The target was a MoaD/ThiS family protein from Halomarina.

Target sequence: MSTRVGGMDAGATTTETTVGVGIELTGLSLVRAGVSRAQMALPEGATVVDAVDRLADKHGDPVRPALLSGSRLRQDTVALRRTREGWERVPGSEELAHGDRIRFQVSN

Starting minibinder sequence: SSDDDDIEKEFKKELSDLEKEFDKRLNEFEEKIEKADDDDDDAEEEEEMLDELYDEYDSALRELFKSYADNPAFRKIFKRLFS

Predicted complex (target, then binder):
């Protein structure tokens, strides 16, 4: 009886994927945060709030209070994702995709 | 005081006007890129043009705030906007 090696290890697949996103702030959000535009790479699965946290890590103190209340967007602040038709409002929990463009602004 | 209310209204109107102009210019730029249709090998140039557009808006917005920043009637409003 001839039998090849029985046990096989599935190859470990270690892939770190990131999504590249563009961030922009307009109006009062820009004035509060002191930054108008940023590009960043985030881990796959990152949300809009994660993008704000990364922006705050890179640009310093006024960013978090400008955009967040605790772990959520400020009540007066909206996130808009760029679409072919314009801008769509998304929640802070929205998962980001590669090439997304997110604008923060104060809602009227 | 009605002076404070008038100043805030004027500031908000100018702020809104700046944002409208920026959005108009941004939309026109993006429509031009979309209608180029095909591969546009100028991705780096387009990114630089976007940076310039955002920089112009940032500068105009900061100038607007500077024009009100030393106004005592605007000071409370200014502090609230920056807090």

Every structure and outcome described here came from a computational model of the interface, and none was measured in a laboratory.

## Design 1: positions 47 and 81

Glu47Arg + Leu81Ser was predicted to impair binding. In the starting binder, Glu47 on helix 2 formed a salt bridge with the target's Arg37, and Leu81 on helix 3 rested against the target's Leu28. The variant could not be placed on the target with confidence. Arginine would bring like charges together, and serine would give up a hydrophobic contact, so either change could have been responsible. The starting sequence remained the working design.

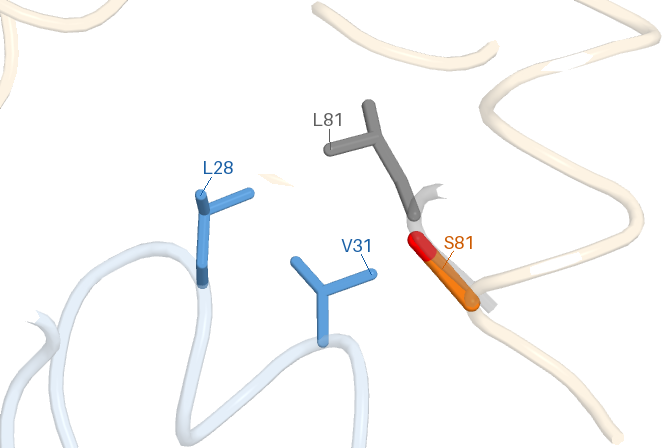
Leu81Ser near the target's Leu28 and Val31, with the variant overlaid on the earlier pose, the old side chain in gray, the new one in orange and target residues in blue. The close-ups each come from a single predicted structure, whose polar contacts are dashed; the text follows the consensus of the predictions, so the two can differ.

## Design 2: position 15

With Leu15Lys, predicted binding was reduced. Leu15, on helix 1, had only grazed the target's Gly27 and Leu28, yet the lysine variant had no reliable pose. A charged amine is probably a poor neighbor for this nonpolar patch, even where contact is light. Leucine stayed.

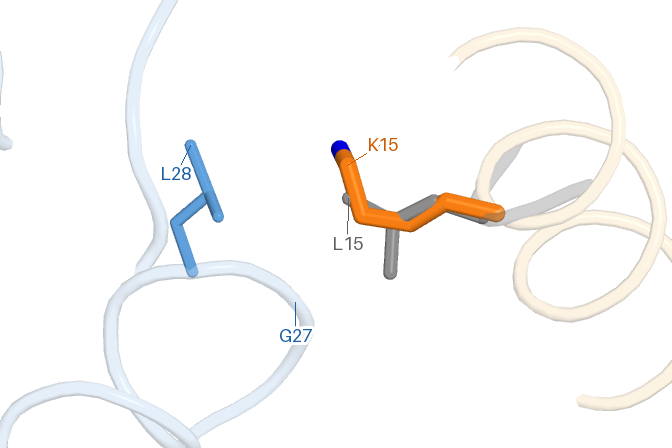
Leu15Lys beside the target's Gly27 and Leu28, with the variant superimposed on the earlier pose.

## Design 3: positions 22 and 57

Phe22His + Tyr57Thr ranked worse than the working design and was dropped. Phe22 on helix 1 had lightly touched the target's Thr26 and Arg103. Tyr57 on helix 2 had lain against the target's Thr26 and Leu30 and hydrogen-bonded to the backbone of Gly27. The variant's placement was uncertain. Threonine is probably too short to do the tyrosine's work, although the more polar histidine may also have contributed.

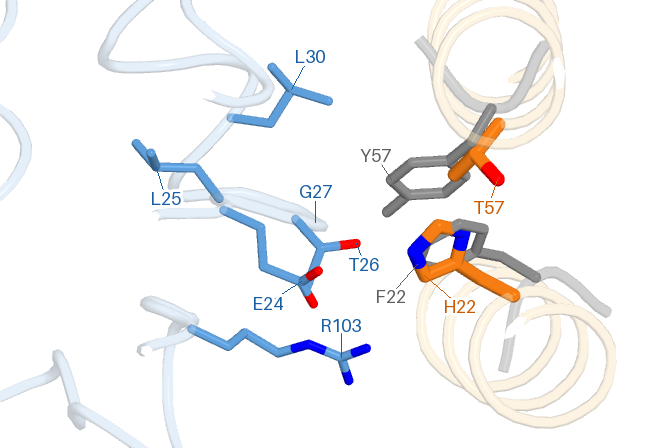
Tyr57Thr and Phe22His near the target's Thr26, Gly27, Leu30 and Arg103.

## Design 4: position 27

Asn27Asp left predicted binding essentially unchanged. On helix 1 of the binder, a marginal contact with the target's Arg82 became a salt bridge. The charges matched, but exposed ion pairs compete with water and often yield little net gain, which may have been the case here. The change was not kept.

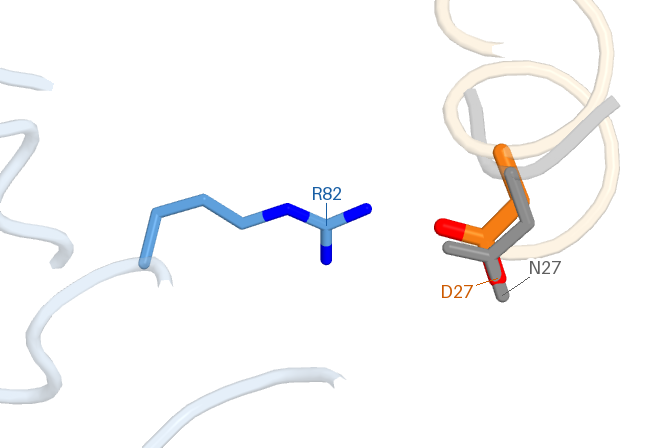
Asn27Asp next to the target's Arg82.

## Design 5: position 82

The modelled interaction got weaker with Phe82Pro. Phe82, on helix 3, had covered the target's Val31, and the proline variant found no dependable pose. Proline lacks both the broad aromatic surface and the backbone NH that a helix uses for hydrogen bonding, so it may have cost packing and local structure together. Phenylalanine was retained.

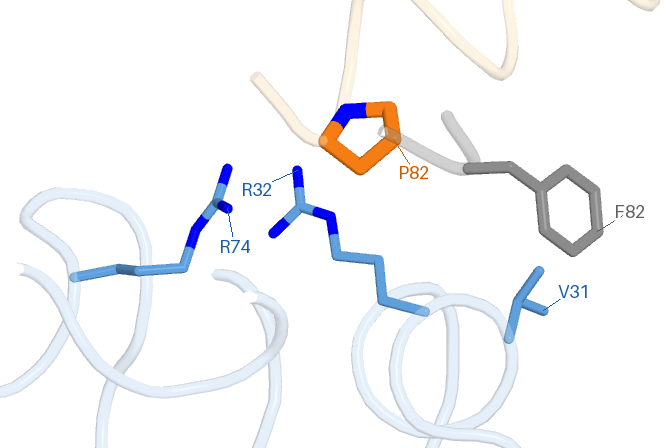
Phe82Pro near the target's Val31, Arg32 and Arg74, with the variant overlaid on the earlier pose.

## Design 6: position 50

Leu50Met ranked about level with the working design. Leu50 on helix 2 had just reached the target's Arg37, whereas the longer, more flexible methionine settled against it. Nonpolar side chains can pack along the carbon stem of an arginine, but the closer contact brought no evident benefit, and the change was set aside.

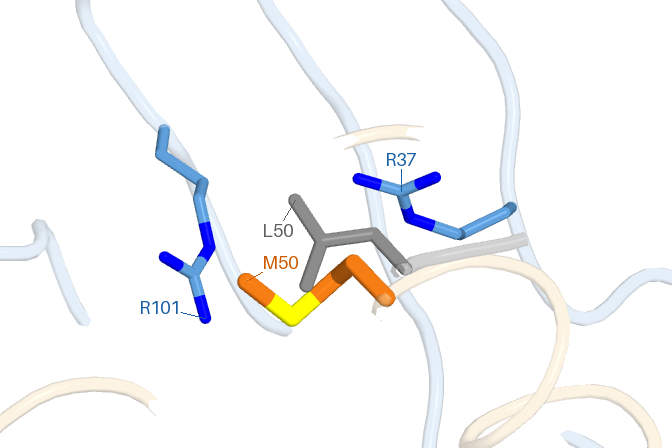
Leu50Met with the target's Arg37 and Arg101.

## Design 7: positions 22 and 57

Phe22Glu + Tyr57Leu was predicted to impair binding and was discarded. No convincing pose replaced the one in which the two binder rings met the target around Thr26. Leucine kept position 57 hydrophobic but could not reproduce the side-chain hydrogen bonding of tyrosine, while glutamate put a charge where a nonpolar ring had been. As in design 3, both aromatics were replaced at once, so their separate importance remained unknown.

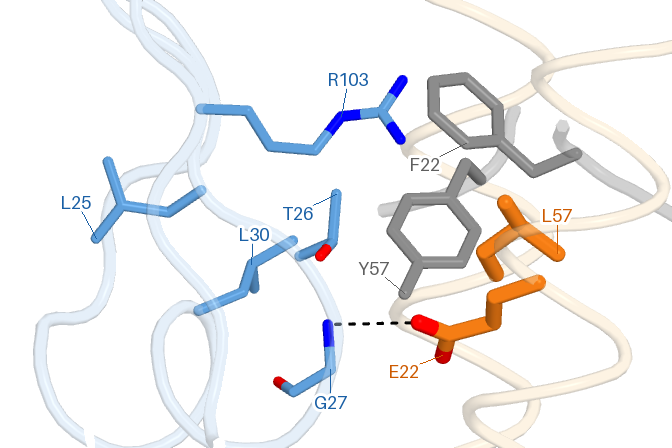
Tyr57Leu and Phe22Glu near the target's Thr26, Gly27, Leu30 and Arg103.

## Design 8: position 50

Predicted binding stayed about the same with Leu50Ile. Like leucine, isoleucine only brushed the target's Arg37, and farther along helix 2 the binder's Leu61 lost its contact with the target's Val31. Taken with the methionine result, this suggested that position 50 tolerated several medium-sized hydrophobic side chains. The working design kept leucine.

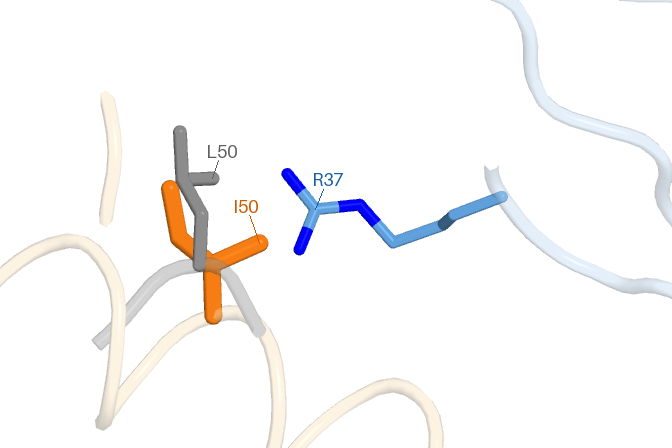
Leu50Ile beside the target's Arg37.

## Design 9: position 19

Glu19Asp was predicted to improve binding. Glu19 on helix 1 had made glancing contact with the target's Thr26 and Gln105, and aspartate made similarly faint contact with Gly27 instead. The charge was the same and the side chain one carbon shorter, which may have suited the space beside this target loop, but the contacts did not clearly explain the gain. This variant became the working design.

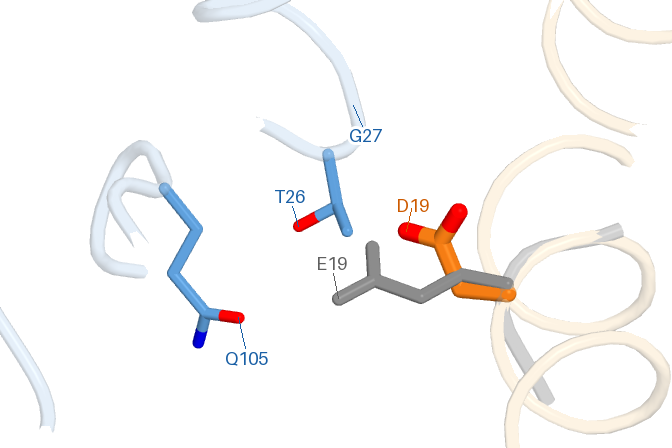
Glu19Asp near the target's Thr26, Gly27 and Gln105.

## Design 10: positions 26 and 82

Leu26Glu + Phe82Tyr ranked worse, and neither change was kept. The binder's Leu26, on helix 1, had skimmed the target's Arg101 and Arg103, while Phe82 had rested on the target's Val31 and Arg32. Although glutamate might seem a natural partner for two arginines, the variant had no trustworthy pose. Losing the leucine could have disturbed the binder's own helix packing, or the tyrosine hydroxyl could have fitted poorly near Val31. The pair did not distinguish these possibilities.

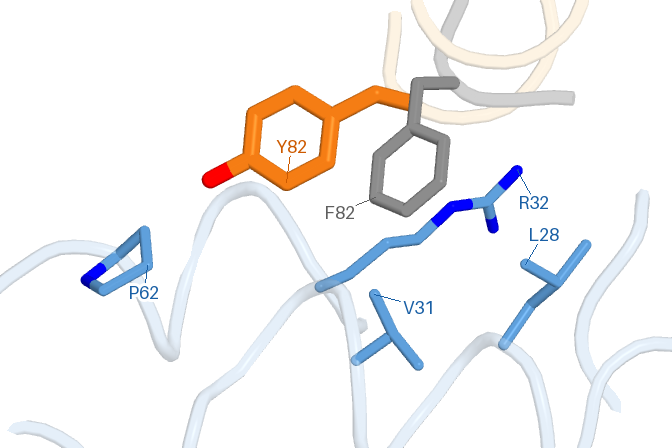
Phe82Tyr near the target's Leu28, Val31, Arg32 and Pro62.

## Design 11: position 61

Predicted binding was sharply reduced by Leu61Tyr. Leu61 on helix 2 had nestled against the target's Gly27, Leu30 and Val31, and with tyrosine the complex could no longer be modelled confidently. The likely reason was crowding, since a large, rigid ring would need more room against the target's helix than leucine did. The change was rejected.

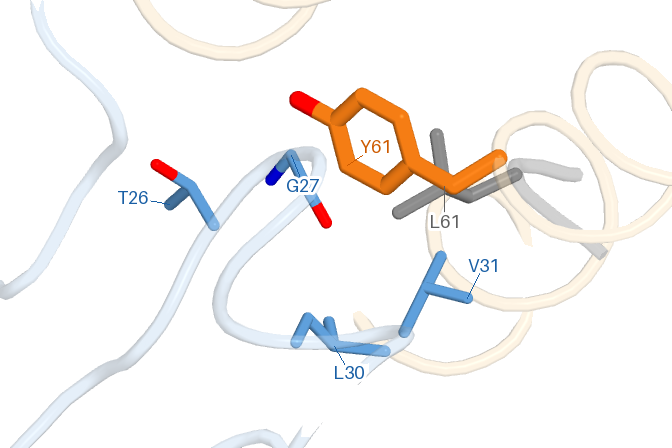
Leu61Tyr facing the target's Thr26, Gly27, Leu30 and Val31.

## Design 12: position 54

The modelled interaction got stronger with Tyr54Phe. Tyr54 on helix 2 had hydrogen-bonded to the target's Glu24 and pressed against Glu24, Ser36 and Arg37. Phenylalanine preserved all of that packing and gave up the hydrogen bond. The ring therefore seemed to be the useful part, and the hydroxyl's bond may not have repaid the cost of removing it from water. Phe54 joined Asp19 in the working design.

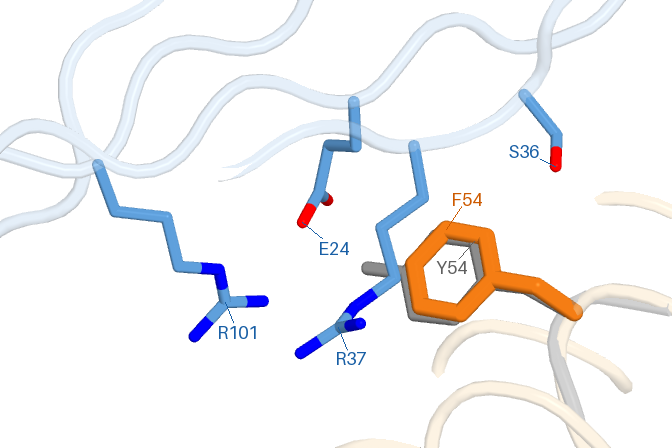
Tyr54Phe among the target's Glu24, Ser36, Arg37 and Arg101.

## Design 13: position 19

Asp19Tyr ranked far worse. Aspartate had sat at the edge of contact with the target's Gly27, and the tyrosine variant yielded no credible pose. Aspartate had now outranked both the longer glutamate and the bulky, uncharged tyrosine, which suggested limited room beside the loop, perhaps along with a preference for negative charge. Asp19 stayed.

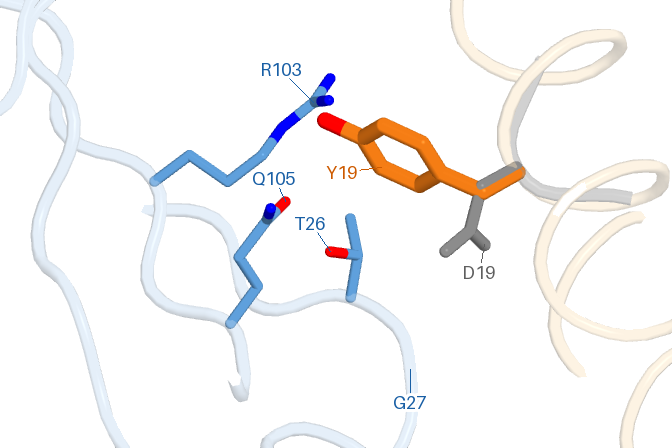
Asp19Tyr near the target's Thr26, Gly27, Arg103 and Gln105, with the variant superimposed on the earlier pose.

## Design 14: positions 58 and 61

Asp58Ile + Leu61Phe was predicted to impair binding severely and was not carried forward. In the working design, Asp58 on helix 2 made only slight contact with the target's Leu30, while Leu61 met the target's Gly27, Leu30 and Val31. The variant's position on the target was unresolved. The result echoed Leu61Tyr and was consistent with a ring being too bulky at 61, with or without a hydroxyl, though isoleucine at 58 may have added to the loss.

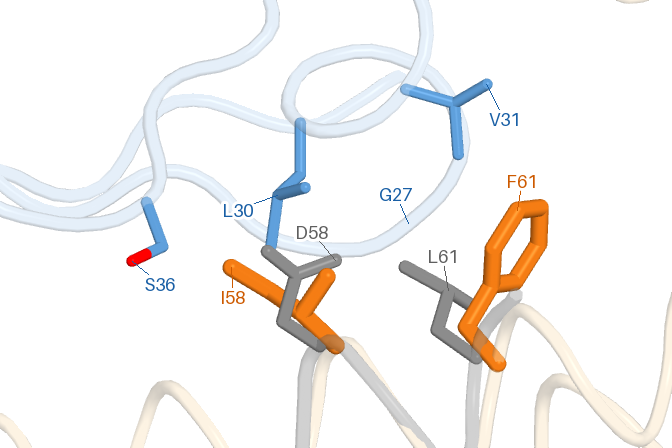
Leu61Phe and Asp58Ile near the target's Gly27, Leu30, Val31 and Ser36, with the variant overlaid on the earlier pose.

## Design 15: positions 58 and 61

With Asp58Gln + Leu61Val, predicted binding was greatly improved. Where aspartate had hardly reached the target's Leu30, Gln58 lay against Leu30, Val35 and Ser36. It also hydrogen-bonded to the backbone of Gly34 and Ser36 and to the Ser36 side chain. Glutamine is longer than aspartate, and its amide can both donate and accept hydrogen bonds, which suits the exposed backbone of a loop.

The smaller Val61 kept contact with the target's Leu30 but no longer met Gly27 or Val31. Meanwhile, on helix 1, the binder's Leu15 closed in on the target's Gly27 and Leu28, and Asp19 gained a hydrogen bond to the Gly27 backbone. Less bulk at 61 may have let the binder sit closer, but neither change was tested alone, so the credit belonged to the pair. Both entered the working design.

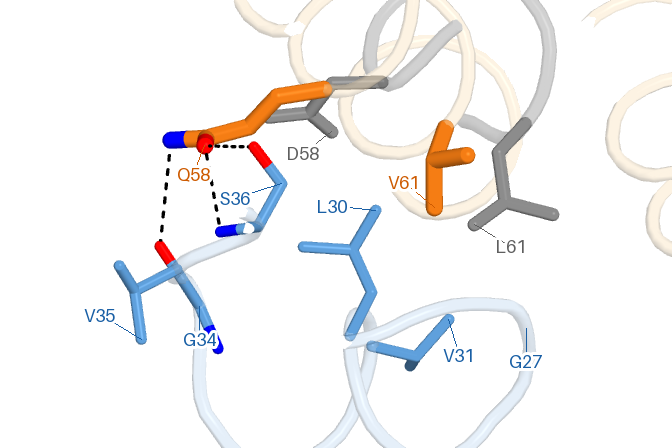
Asp58Gln and Leu61Val with the target's Leu30, Val31, Gly34, Val35 and Ser36.

## Design 16: positions 47 and 83

Glu47Asn + Ser83Leu ranked better, and both changes were carried forward. At binder position 47, the salt bridge with the target's Arg37 gave way to a hydrogen bond, so a neutral polar group was evidently acceptable there. At the binder's C-terminus, Leu83 kept the backbone hydrogen bond that serine had made with the target's Arg74, and the backbone of Phe82 now bonded to that arginine too. The end of the chain may have been better seated, but the gain could not be assigned to either change.

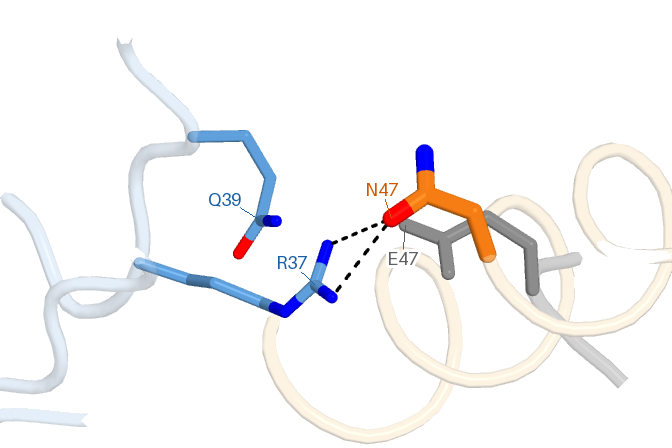
Glu47Asn near the target's Arg37 and Gln39.

## Design 17: positions 3 and 43

Asp3Glu + Ala43Glu made no appreciable difference to predicted binding. Neither position 3 on helix 1 nor position 43 on helix 2 had a persistent contact with the target, before or after. Extra length and negative charge away from the interface apparently mattered little, and the working design was left as it was.

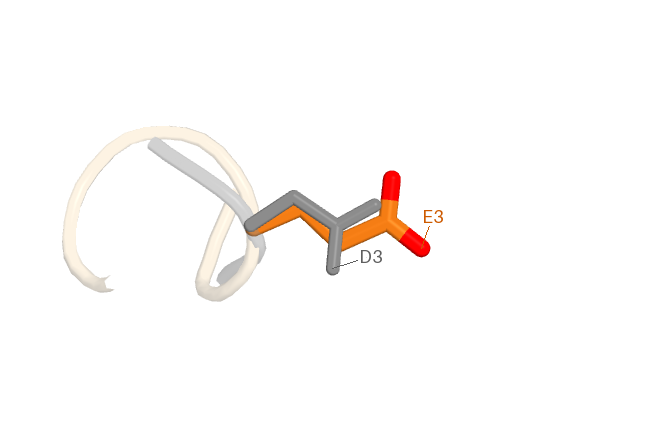
Asp3Glu, with no target residue close enough to be drawn.

## Design 18: position 12

Predicted binding was effectively unchanged by Lys12Leu. Lys12 on helix 1 had made fleeting contact with the target's Leu28, and leucine made no lasting contact at all. A hydrophobic side chain might have suited Leu28, but this shorter one probably could not reach it. The change was not adopted.

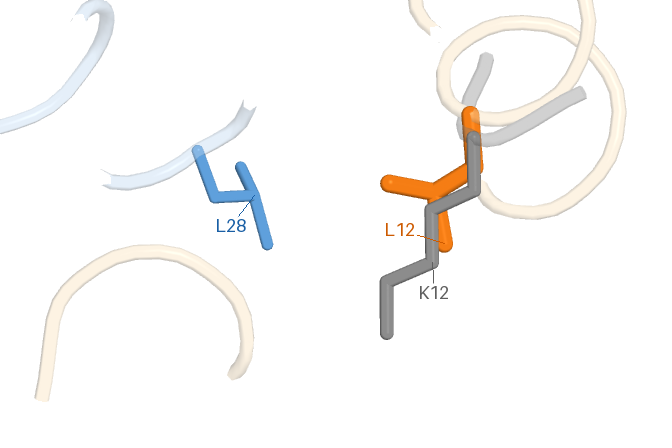
Lys12Leu near the target's Leu28.

## The resulting binder

Design 16 was the best overall. It carried Glu19Asp + Glu47Asn + Tyr54Phe + Asp58Gln + Leu61Val + Ser83Leu, ranked far better than the starting binder and had a confidently predicted interface.

Final sequence: SSDDDDIEKEFKKELSDLDKEFDKRLNEFEEKIEKADDDDDDAEEENEMLDELFDEYQSAVRELFKSYADNPAFRKIFKRLFL

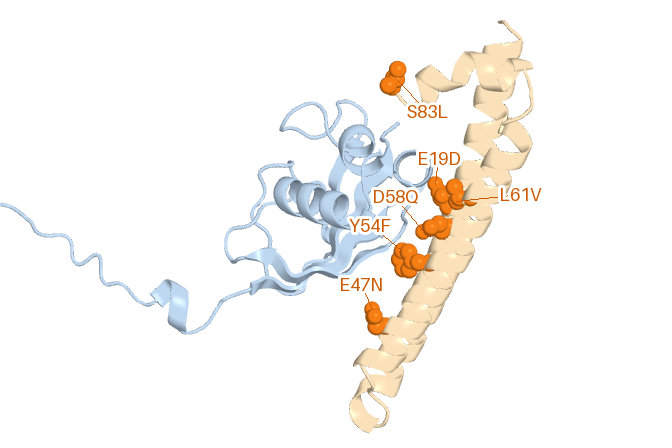
The whole final complex, with the target in pale blue, the binder in pale orange and the side chains that differ from the start as orange spheres.

## What the predictions favor

Against the target's nonpolar patch of Gly27, Leu28, Leu30 and Val31, the predictions favor hydrophobic side chains of the right size: the binder's Leu15, Val61, Phe65 and Phe82. Position 61 appears to need a compact aliphatic residue. Beside it, Gln58, which arrived together with Val61, supplies an amide that reaches the target's loop from Gly34 to Ser36.

Around the target's Thr26 and Gly27, the favored arrangement has a short acidic residue at binder position 19 and the rings of Phe22 and Tyr57, with Asp19 and Tyr57 bonding to the Gly27 backbone. At binder position 54, a plain phenyl ring is preferred over tyrosine for packing against the target's Glu24, Ser36 and Arg37.

The target's arginines are met by acidic or neutral polar partners. The binder's Asp23 pairs with Arg103, Glu30 with Arg101, and Asp51 and Asn47 with Arg37, while the backbone of binder residues 81 to 83 bonds to Arg32 and Arg74. Binder position 50 accepts leucine, isoleucine or methionine.

The predictions argue against lysine at 15, large rings at 19 or 61, proline at 82, and replacing the aromatics at 22 and 57 together. With less certainty, because they were tested only in pairs, they also discourage Glu47Arg, Leu81Ser, Leu26Glu, Phe82Tyr and Asp58Ile. An added salt bridge at 27 and changes away from the interface offered no clear benefit, so the predictions favor a close fit to the nonpolar patch and its neighboring loops over simply adding charge or bulk.